A tyrosine in a loop of the LexA repressor from Eubacteriales, flanked by glycine and proline, lay at the centre of the site addressed here by an antibody Fv. All structures and effects described below were computed, not measured.

Target sequence: MKKALTRKQEESYQCILRYTNEHGYPPTIREFGKLIGVKSTSSAFSRIKQLELNGYIRRIPASPRAIEIL

Starting Fv: VH: QVQLVQSGAEVKKPGESVKVSCKASGYTFTDYNIHWVRQAPGQGLEWMGWIDPSDGFIQYNEKFKGRVTITADKSTSTAYMELSSLRSEDTAVYYCARGKLVAAYWGQGTTVTVSS VL: DIQMTQSPSSLSASVGDRVTITCKASQNIHKFLAWYQQKPGKAPKLLISSASKLQSGVPSRFSGSGSGTDFTLTISSLQPEDFATYFCQQGIGYTRTFGQGTKVEIK

Computed backbone of the complex, before any changes:
Amino acid sequence: MKKALTRKQEESYQCILRYTNEHGYPPTIREFGKLIGVKSTSSAFSRIKQLELNGYIRRIPASPRAIEIL
Amino acid sequence: QVQLVQSGAEVKKPGESVKVSCKASGYTFTDYNIHWVRQAPGQGLEWMGWIDPSDGFIQYNEKFKGRVTITADKSTSTAYMELSSLRSEDTAVYYCARGKLVAAYWGQGTTVTVSS
Amino acid sequence: DIQMTQSPSSLSASVGDRVTITCKASQNIHKFLAWYQQKPGKAPKLLISSASKLQSGVPSRFSGSGSGTDFTLTISSLQPEDFATYFCQQGIGYTRTFGQGTKVEIK
């Protein structure tokens, strides 16, 4: 069950959707960090973790492209 | 003008392998993915996998994982699909197609017949 | 994996008829849905991308709608060249799945 997102979480989710529409598959976590303008990998991971906890994405373990849109 | 030209028809026996080529022209080969899709006689379309020629990233349909190998040669602008351990149910037309999200350009198809 | 189910599997129609084909995804695919037309002995031809975006050169009698799990292809006035098999295809993420196809035949 999907939970409501904050404004920043919603913006992050929409960045993933736009990237997927343009490129044909979701971004890497590194590419995602660039899309949302964060400087650290830990900030990118934190936002991805929140989208996952809220039911919007799943992380694919041991994959170079780890984001799966739900 | 975008073109995808595939290798000719193949007749194979069960247990053999087949390798189908797909020569691309009319665009920058590394800008788009190449998909492989097959269609058994009288059946629907079945996606087999794709490759991004720019970095070699590949995605396979799990149904074929272990039997299918998709490669791309940037120097010849050619993609390849090899299917091993062939069975009679692998008899189909095999298409390559160019696209990212969707496939707007398709090869002419390659008929592969697997019979004893 | 995402399953794509088309309805109907086949239909008979006359020239001039309005034809509606549906496609249902087993999970939310947003608008990552394409429609293809295929005639016997030919490669598929892309008609619609992103659920509703008509491809260049495709007649305006073709339209697509939907998002999420339920999608529709409509042919507003069927023409003789439209008798073919139609496939939907999901494109969310890394894999692609085609529906089983809908054959549109002359009544």

Residues are numbered sequentially along each chain; H: and L: mark the heavy and light chains, and unprefixed residues belong to the target. The central tyrosine, Y25, lay between a helical surface bearing Y13, L17 and T20–H23 and strands bearing I60 and I67–I69. In the starting model, H:W50 packed against Y25, H:D52 hydrogen-bonded to it, and L:R96 bonded to the backbone of G24. Each variant was built on, and compared with, the best design so far, termed the template.

Predicted affinity following L:Y94S was far lower. In CDR-L3, the tyrosine had packed against Y25, P26, I60, R65 and I67 and hydrogen-bonded to the I67 backbone. The serine variant could not be placed reliably on the target. Serine retains a hydroxyl but probably lacked the reach and surface to span this loop and the adjoining strands.

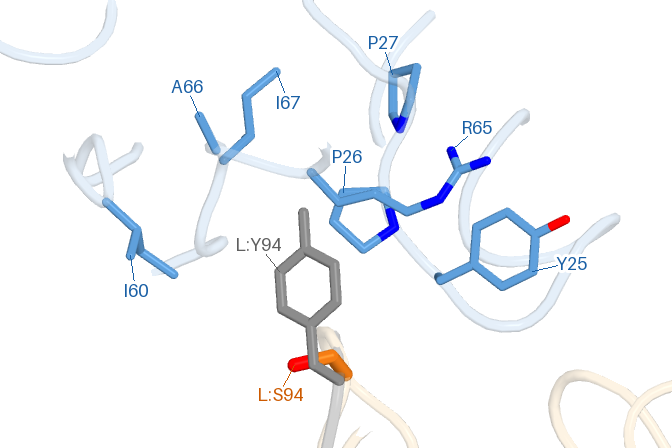
L:Y94S beside Y25, P26, I60, R65 and I67, with the old side chain in gray, the new one in orange and target residues in blue. The close-ups each come from a single predicted structure, whose polar contacts are dashed; the text follows the consensus of the predictions, so the two can differ.

Given L:G93Y, the Fv was expected to bind much less well. This CDR-L3 glycine had only grazed G24, Y25 and P26, and no dependable complex emerged with tyrosine. A large, rigid ring may have been too much to accommodate so close to the target.

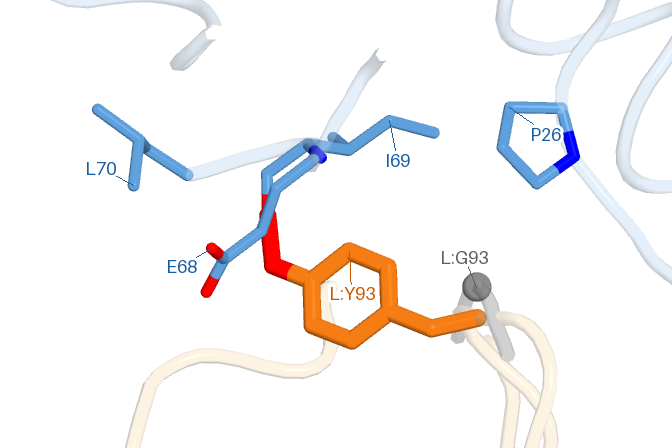
L:G93Y with P26, E68, I69 and L70.

For the Fv carrying L:Y94G, modelled association was strongly disfavored relative to the template. Glycine removed the side chain that had lain among Y25, P26, I60, R65 and I67, and the binding mode became uncertain. Together with the serine result, this suggested that the bulk of the ring anchored CDR-L3.

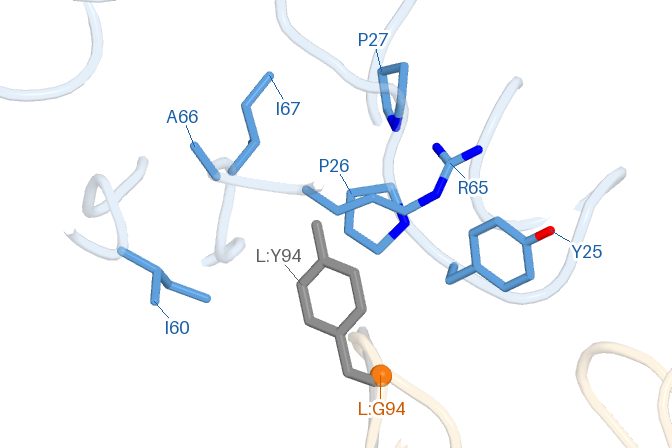
L:Y94G, overlaid on the template's pose, with Y25, P26, I60, R65 and I67.

When H:K100N/H:L101F was introduced, predicted binding declined sharply. In CDR-H3, H:K100 had rested against H23 and H:L101 against G24; the variant had no well-defined orientation. Shortening the lysine may have cost packing, and phenylalanine may have crowded the target backbone, but the two effects could not be separated.

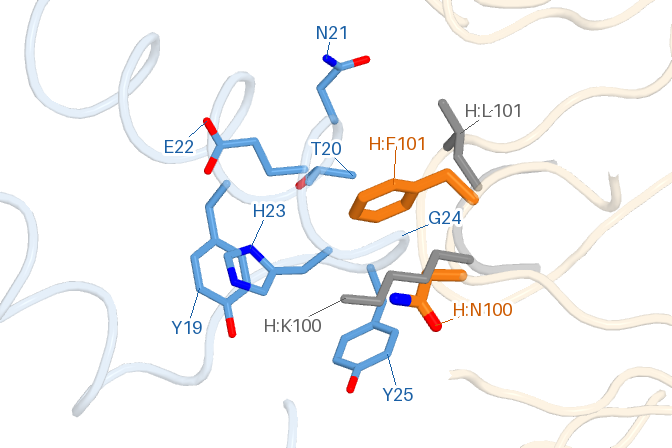
H:K100N/H:L101F, overlaid on the template's pose, with N21, E22, H23, G24 and Y25.

Computed affinity following H:D52N/L:G91S was higher. In CDR-H2, asparagine kept the hydrogen bond that aspartate had made to Y25, while in CDR-L3 the serine made no consistent contact where glycine had brushed G24. A neutral amide may be cheaper to bury than a carboxylate, and serine may have steadied its loop, but neither mutation could be credited alone. Both were carried forward as the new template.

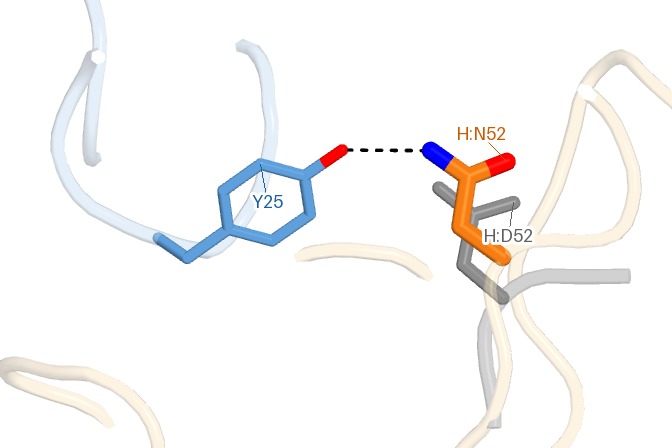
H:D52N with Y25.

With H:L101I, the Fv was predicted to bind less well. Leucine packed against both N21 and G24 in the template, whereas isoleucine retained only G24. Because the two residues are equally large and similarly hydrophobic, shape was the likely cause: isoleucine branches nearer the backbone and presents less bulk at its tip.

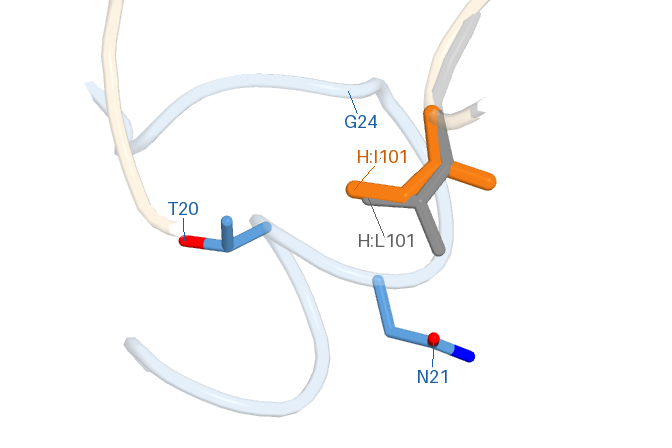
H:L101I with T20, N21 and G24.

For the L:H30V variant, computed association was less favorable than for the template. This CDR-L1 histidine had packed against Y13 and hydrogen-bonded to both Y13 and the backbone of L70. Valine, short and without polar side-chain atoms, made only glancing contact with Y13, I69 and L70, and L:Y94 also lost its packing on I60. The missing polar links plausibly loosened this edge of the interface.

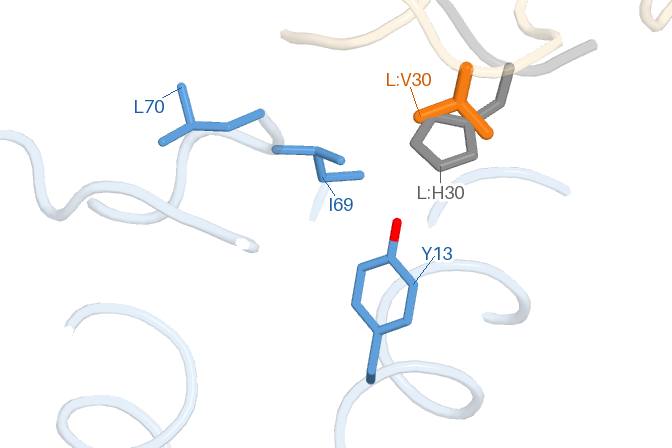
L:H30V with Y13, I69 and L70.

When L:H30F was placed in the template, modelled binding fell steeply, and the complex could no longer be predicted with confidence. Phenylalanine offers a larger ring without the imidazole nitrogens, so aromatic character alone appeared unable to replace the histidine's interactions with Y13 and L70.

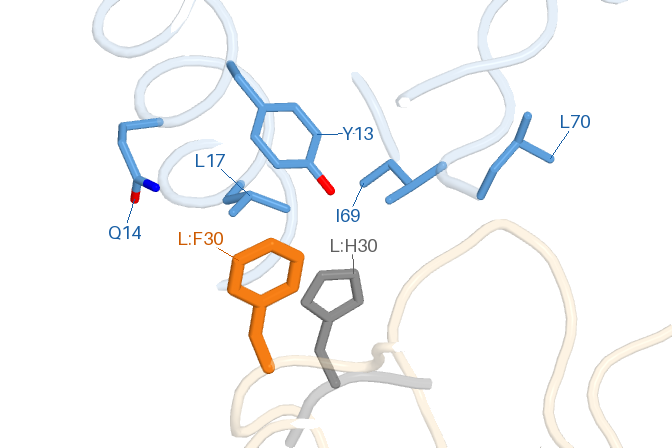
L:H30F with Y13, Q14, L17, I69 and L70.

Predicted affinity after L:H30Q was much lower. Glutamine preserved the hydrogen bonds to Y13 and the L70 backbone, and H:K100 gained one to the E22 backbone, but the packing against Y13 disappeared. The contacts did not account for so large a drop, although a flexible amide may be a poor substitute for a compact, rigid ring.

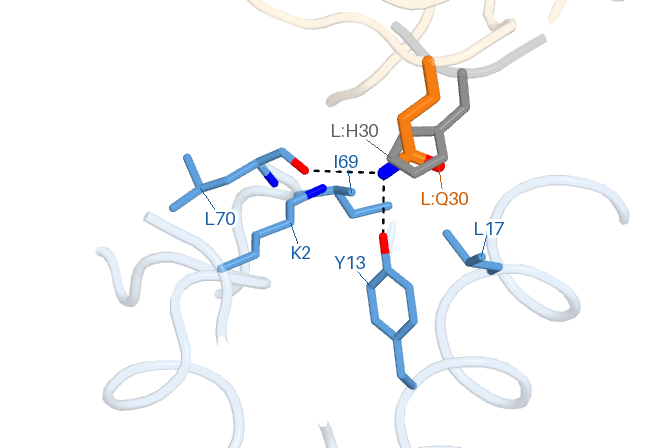
L:H30Q with K2, Y13, L17, I69 and L70.

Given H:K100L, the Fv was expected to bind far more weakly. The lysine had lain against H23, and with leucine no trustworthy arrangement was found. Its long, flexible chain, or its positive charge near the acidic E22, may have mattered; both were also missing in the earlier variant with asparagine here.

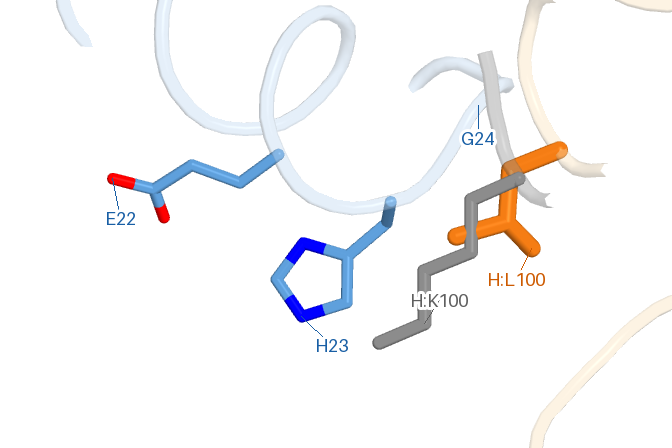
H:K100L with E22, H23 and G24.

For the Fv bearing L:S91Y, predicted association was heavily disfavored. The serine had no persistent contact with the target, yet tyrosine left the docking unresolved. Since glycine and serine were both accommodated, the ring perhaps disturbed CDR-L3 or its packing against neighboring antibody loops.

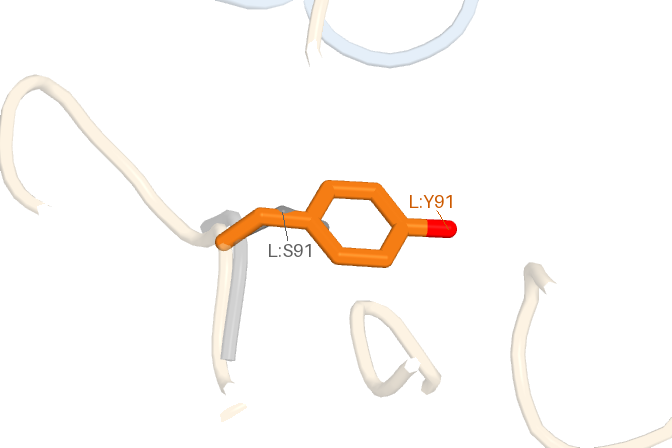
L:S91Y overlaid on the template's pose, with no target residue near enough to be drawn.

When H:N33V was introduced, predicted binding improved. The CDR-H1 asparagine had lightly touched H23 and Y25, and valine only skimmed Y25, but H:F57 in CDR-H2 now packed against that tyrosine. The benefit may therefore have been indirect, with a small nonpolar residue helping the heavy-chain aromatics settle around Y25. This variant became the template.

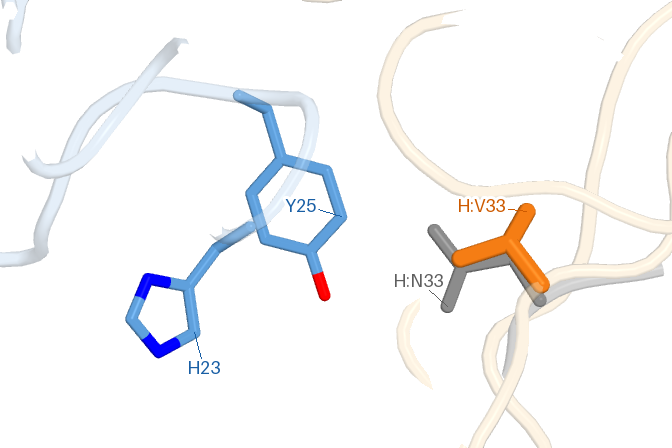
H:N33V with H23 and Y25.

Modelled affinity following L:H30Y was far lower. Tyrosine kept the hydrogen bond and packing with Y13, added a hydrogen bond to K2 and packed against L17, but gave up the histidine's bond to the L70 backbone. The new contacts did not translate into a gain. That lost bond could not be the whole explanation for this position, since glutamine had kept it and also fared poorly.

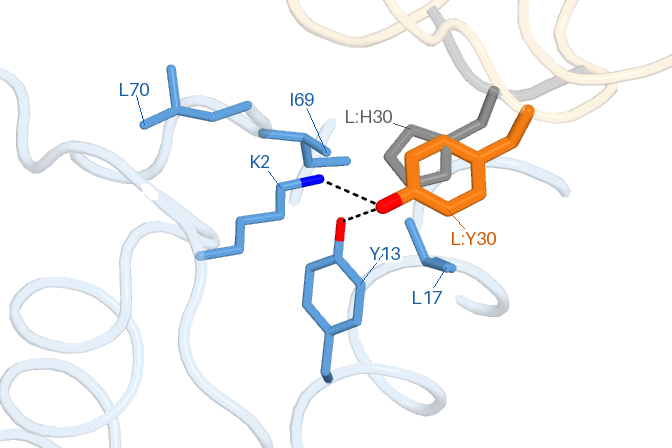
L:H30Y with K2, Y13, L17, I69 and L70.

With L:G93N, the Fv was predicted to bind better. Where glycine had scarcely met the G24–P26 loop, asparagine packed against P26, E68 and I69 and hydrogen-bonded to the I69 backbone. L:H30 and L:F32 also gained packing on I69, while L:H30 ceased to pack on Y13. A compact amide seemed well suited to the exposed backbone of this strand, fitting where tyrosine apparently had not. The mutation was retained in the template.

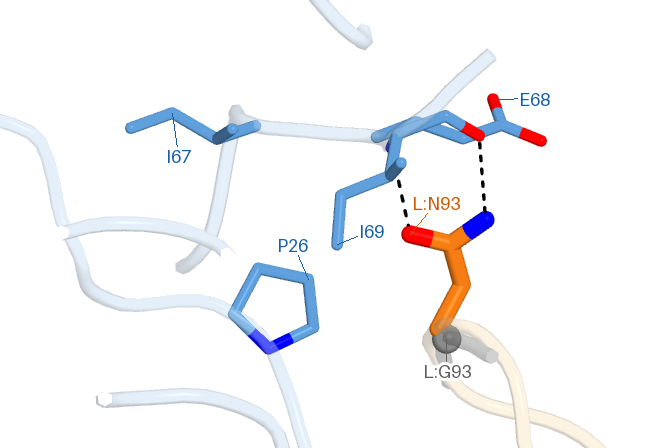
L:G93N with P26, I67, E68 and I69.

For the L:N93I variant, computed association was much less favorable. The asparagine's contacts with P26, E68 and I69 gave way to an uncertain binding mode. Isoleucine has no side-chain group to pair with the I69 backbone, but neither had glycine, so its branched bulk or its backbone preferences probably contributed as well.

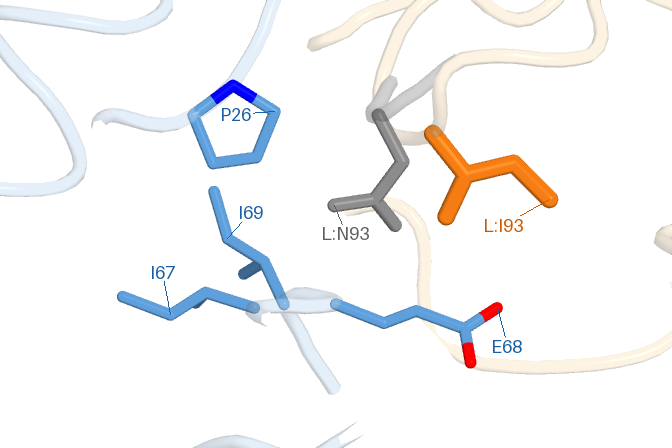
L:N93I with P26, I67, E68 and I69.

When L:T95R was added to the template, predicted binding declined markedly. The CDR-L3 threonine had made no stable contact, whereas arginine brought its positive charge close to R58. H:F57 shifted from Y25 to P64, L:H30 exchanged I69 and the L70 backbone for L17, and L:Y94 gained packing on E68. Charge repulsion may have contributed, as may the difficulty of fitting a long side chain into this loop.

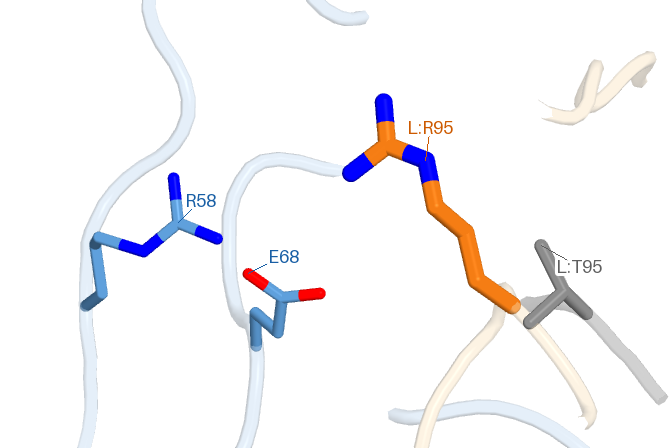
L:T95R with R58 and E68.

Computed affinity following H:L101T/L:T95R was far lower. Threonine replaced the leucine's packing on N21 and G24 with hydrogen bonds to the backbones of T20, N21 and G24. The arginine had no lasting target contact this time, so repulsion from R58 was unlikely to be its only liability. L:H30 and L:F32 lost I69, L:N93 lost P26, and L:H30 regained packing on Y13. Because L:T95R alone had caused a large decline, the threonine could not be judged separately, but its hydrogen bonds did not rescue the variant.

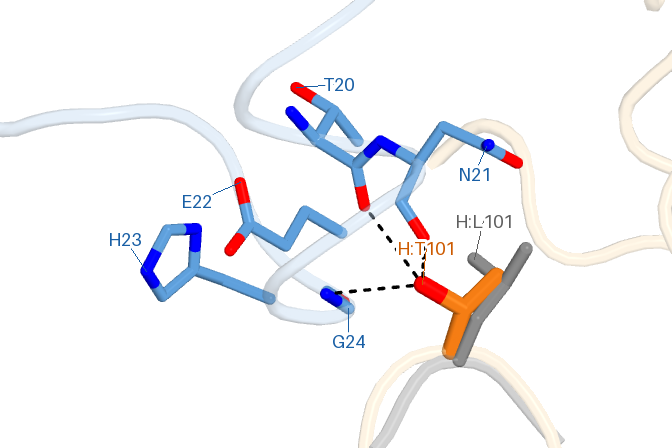
H:L101T with T20, N21, E22, H23 and G24.

The best design overall carried H:N33V/H:D52N/L:G91S/L:G93N. Its interface was modelled with confidence, and it was predicted to bind far better than the starting Fv.

Final Fv: VH: QVQLVQSGAEVKKPGESVKVSCKASGYTFTDYVIHWVRQAPGQGLEWMGWINPSDGFIQYNEKFKGRVTITADKSTSTAYMELSSLRSEDTAVYYCARGKLVAAYWGQGTTVTVSS VL: DIQMTQSPSSLSASVGDRVTITCKASQNIHKFLAWYQQKPGKAPKLLISSASKLQSGVPSRFSGSGSGTDFTLTISSLQPEDFATYFCQQSINYTRTFGQGTKVEIK

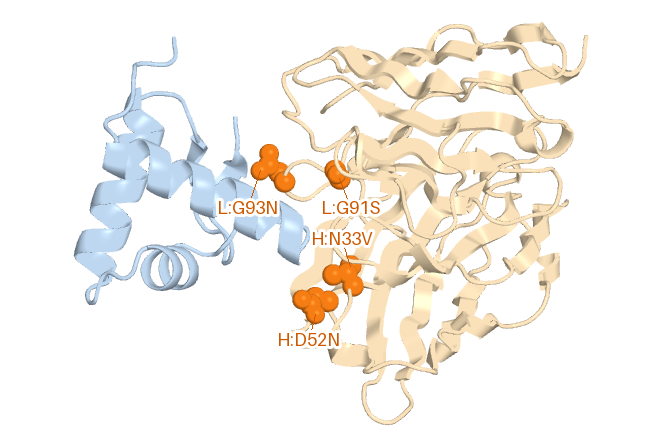
The final complex, with the target in pale blue, the Fv in pale orange and side chains that differ from the start as orange spheres.

Overall, the predictions favored enclosing Y25 with the aromatic rings of H:W50, H:F57 and L:Y94, with a hydrogen bond from H:N52 and a small nonpolar valine nearby at H:33. L:94 needed its large ring to bridge the loop and strands. The strand backbone was best met by tyrosine at L:94 for I67 and a compact amide at L:93 for I69, whose side chain was covered by L:H30, L:F32, L:I92 and L:N93. Histidine, bonded to the L70 backbone, surpassed every alternative tried at L:30. Along the helix and the adjoining turn, the preferred residues were lysine at H:100 against H23 and leucine at H:101 against N21 and G24. L:F32 packing on L17, T20 and N21, and hydrogen bonds from L:S50 to N21 and L:R96 to the G24 backbone, completed the interface, although these positions were not varied.

The predictions argued against truncating L:Y94, replacing L:H30 or H:K100, and putting isoleucine at H:101. They also disfavored tyrosine at L:91, bulky or hydrophobic side chains at L:93, and arginine at L:95. Additional contacts were no guarantee of better predicted binding; the favored changes were small side chains that left the existing anchors in place.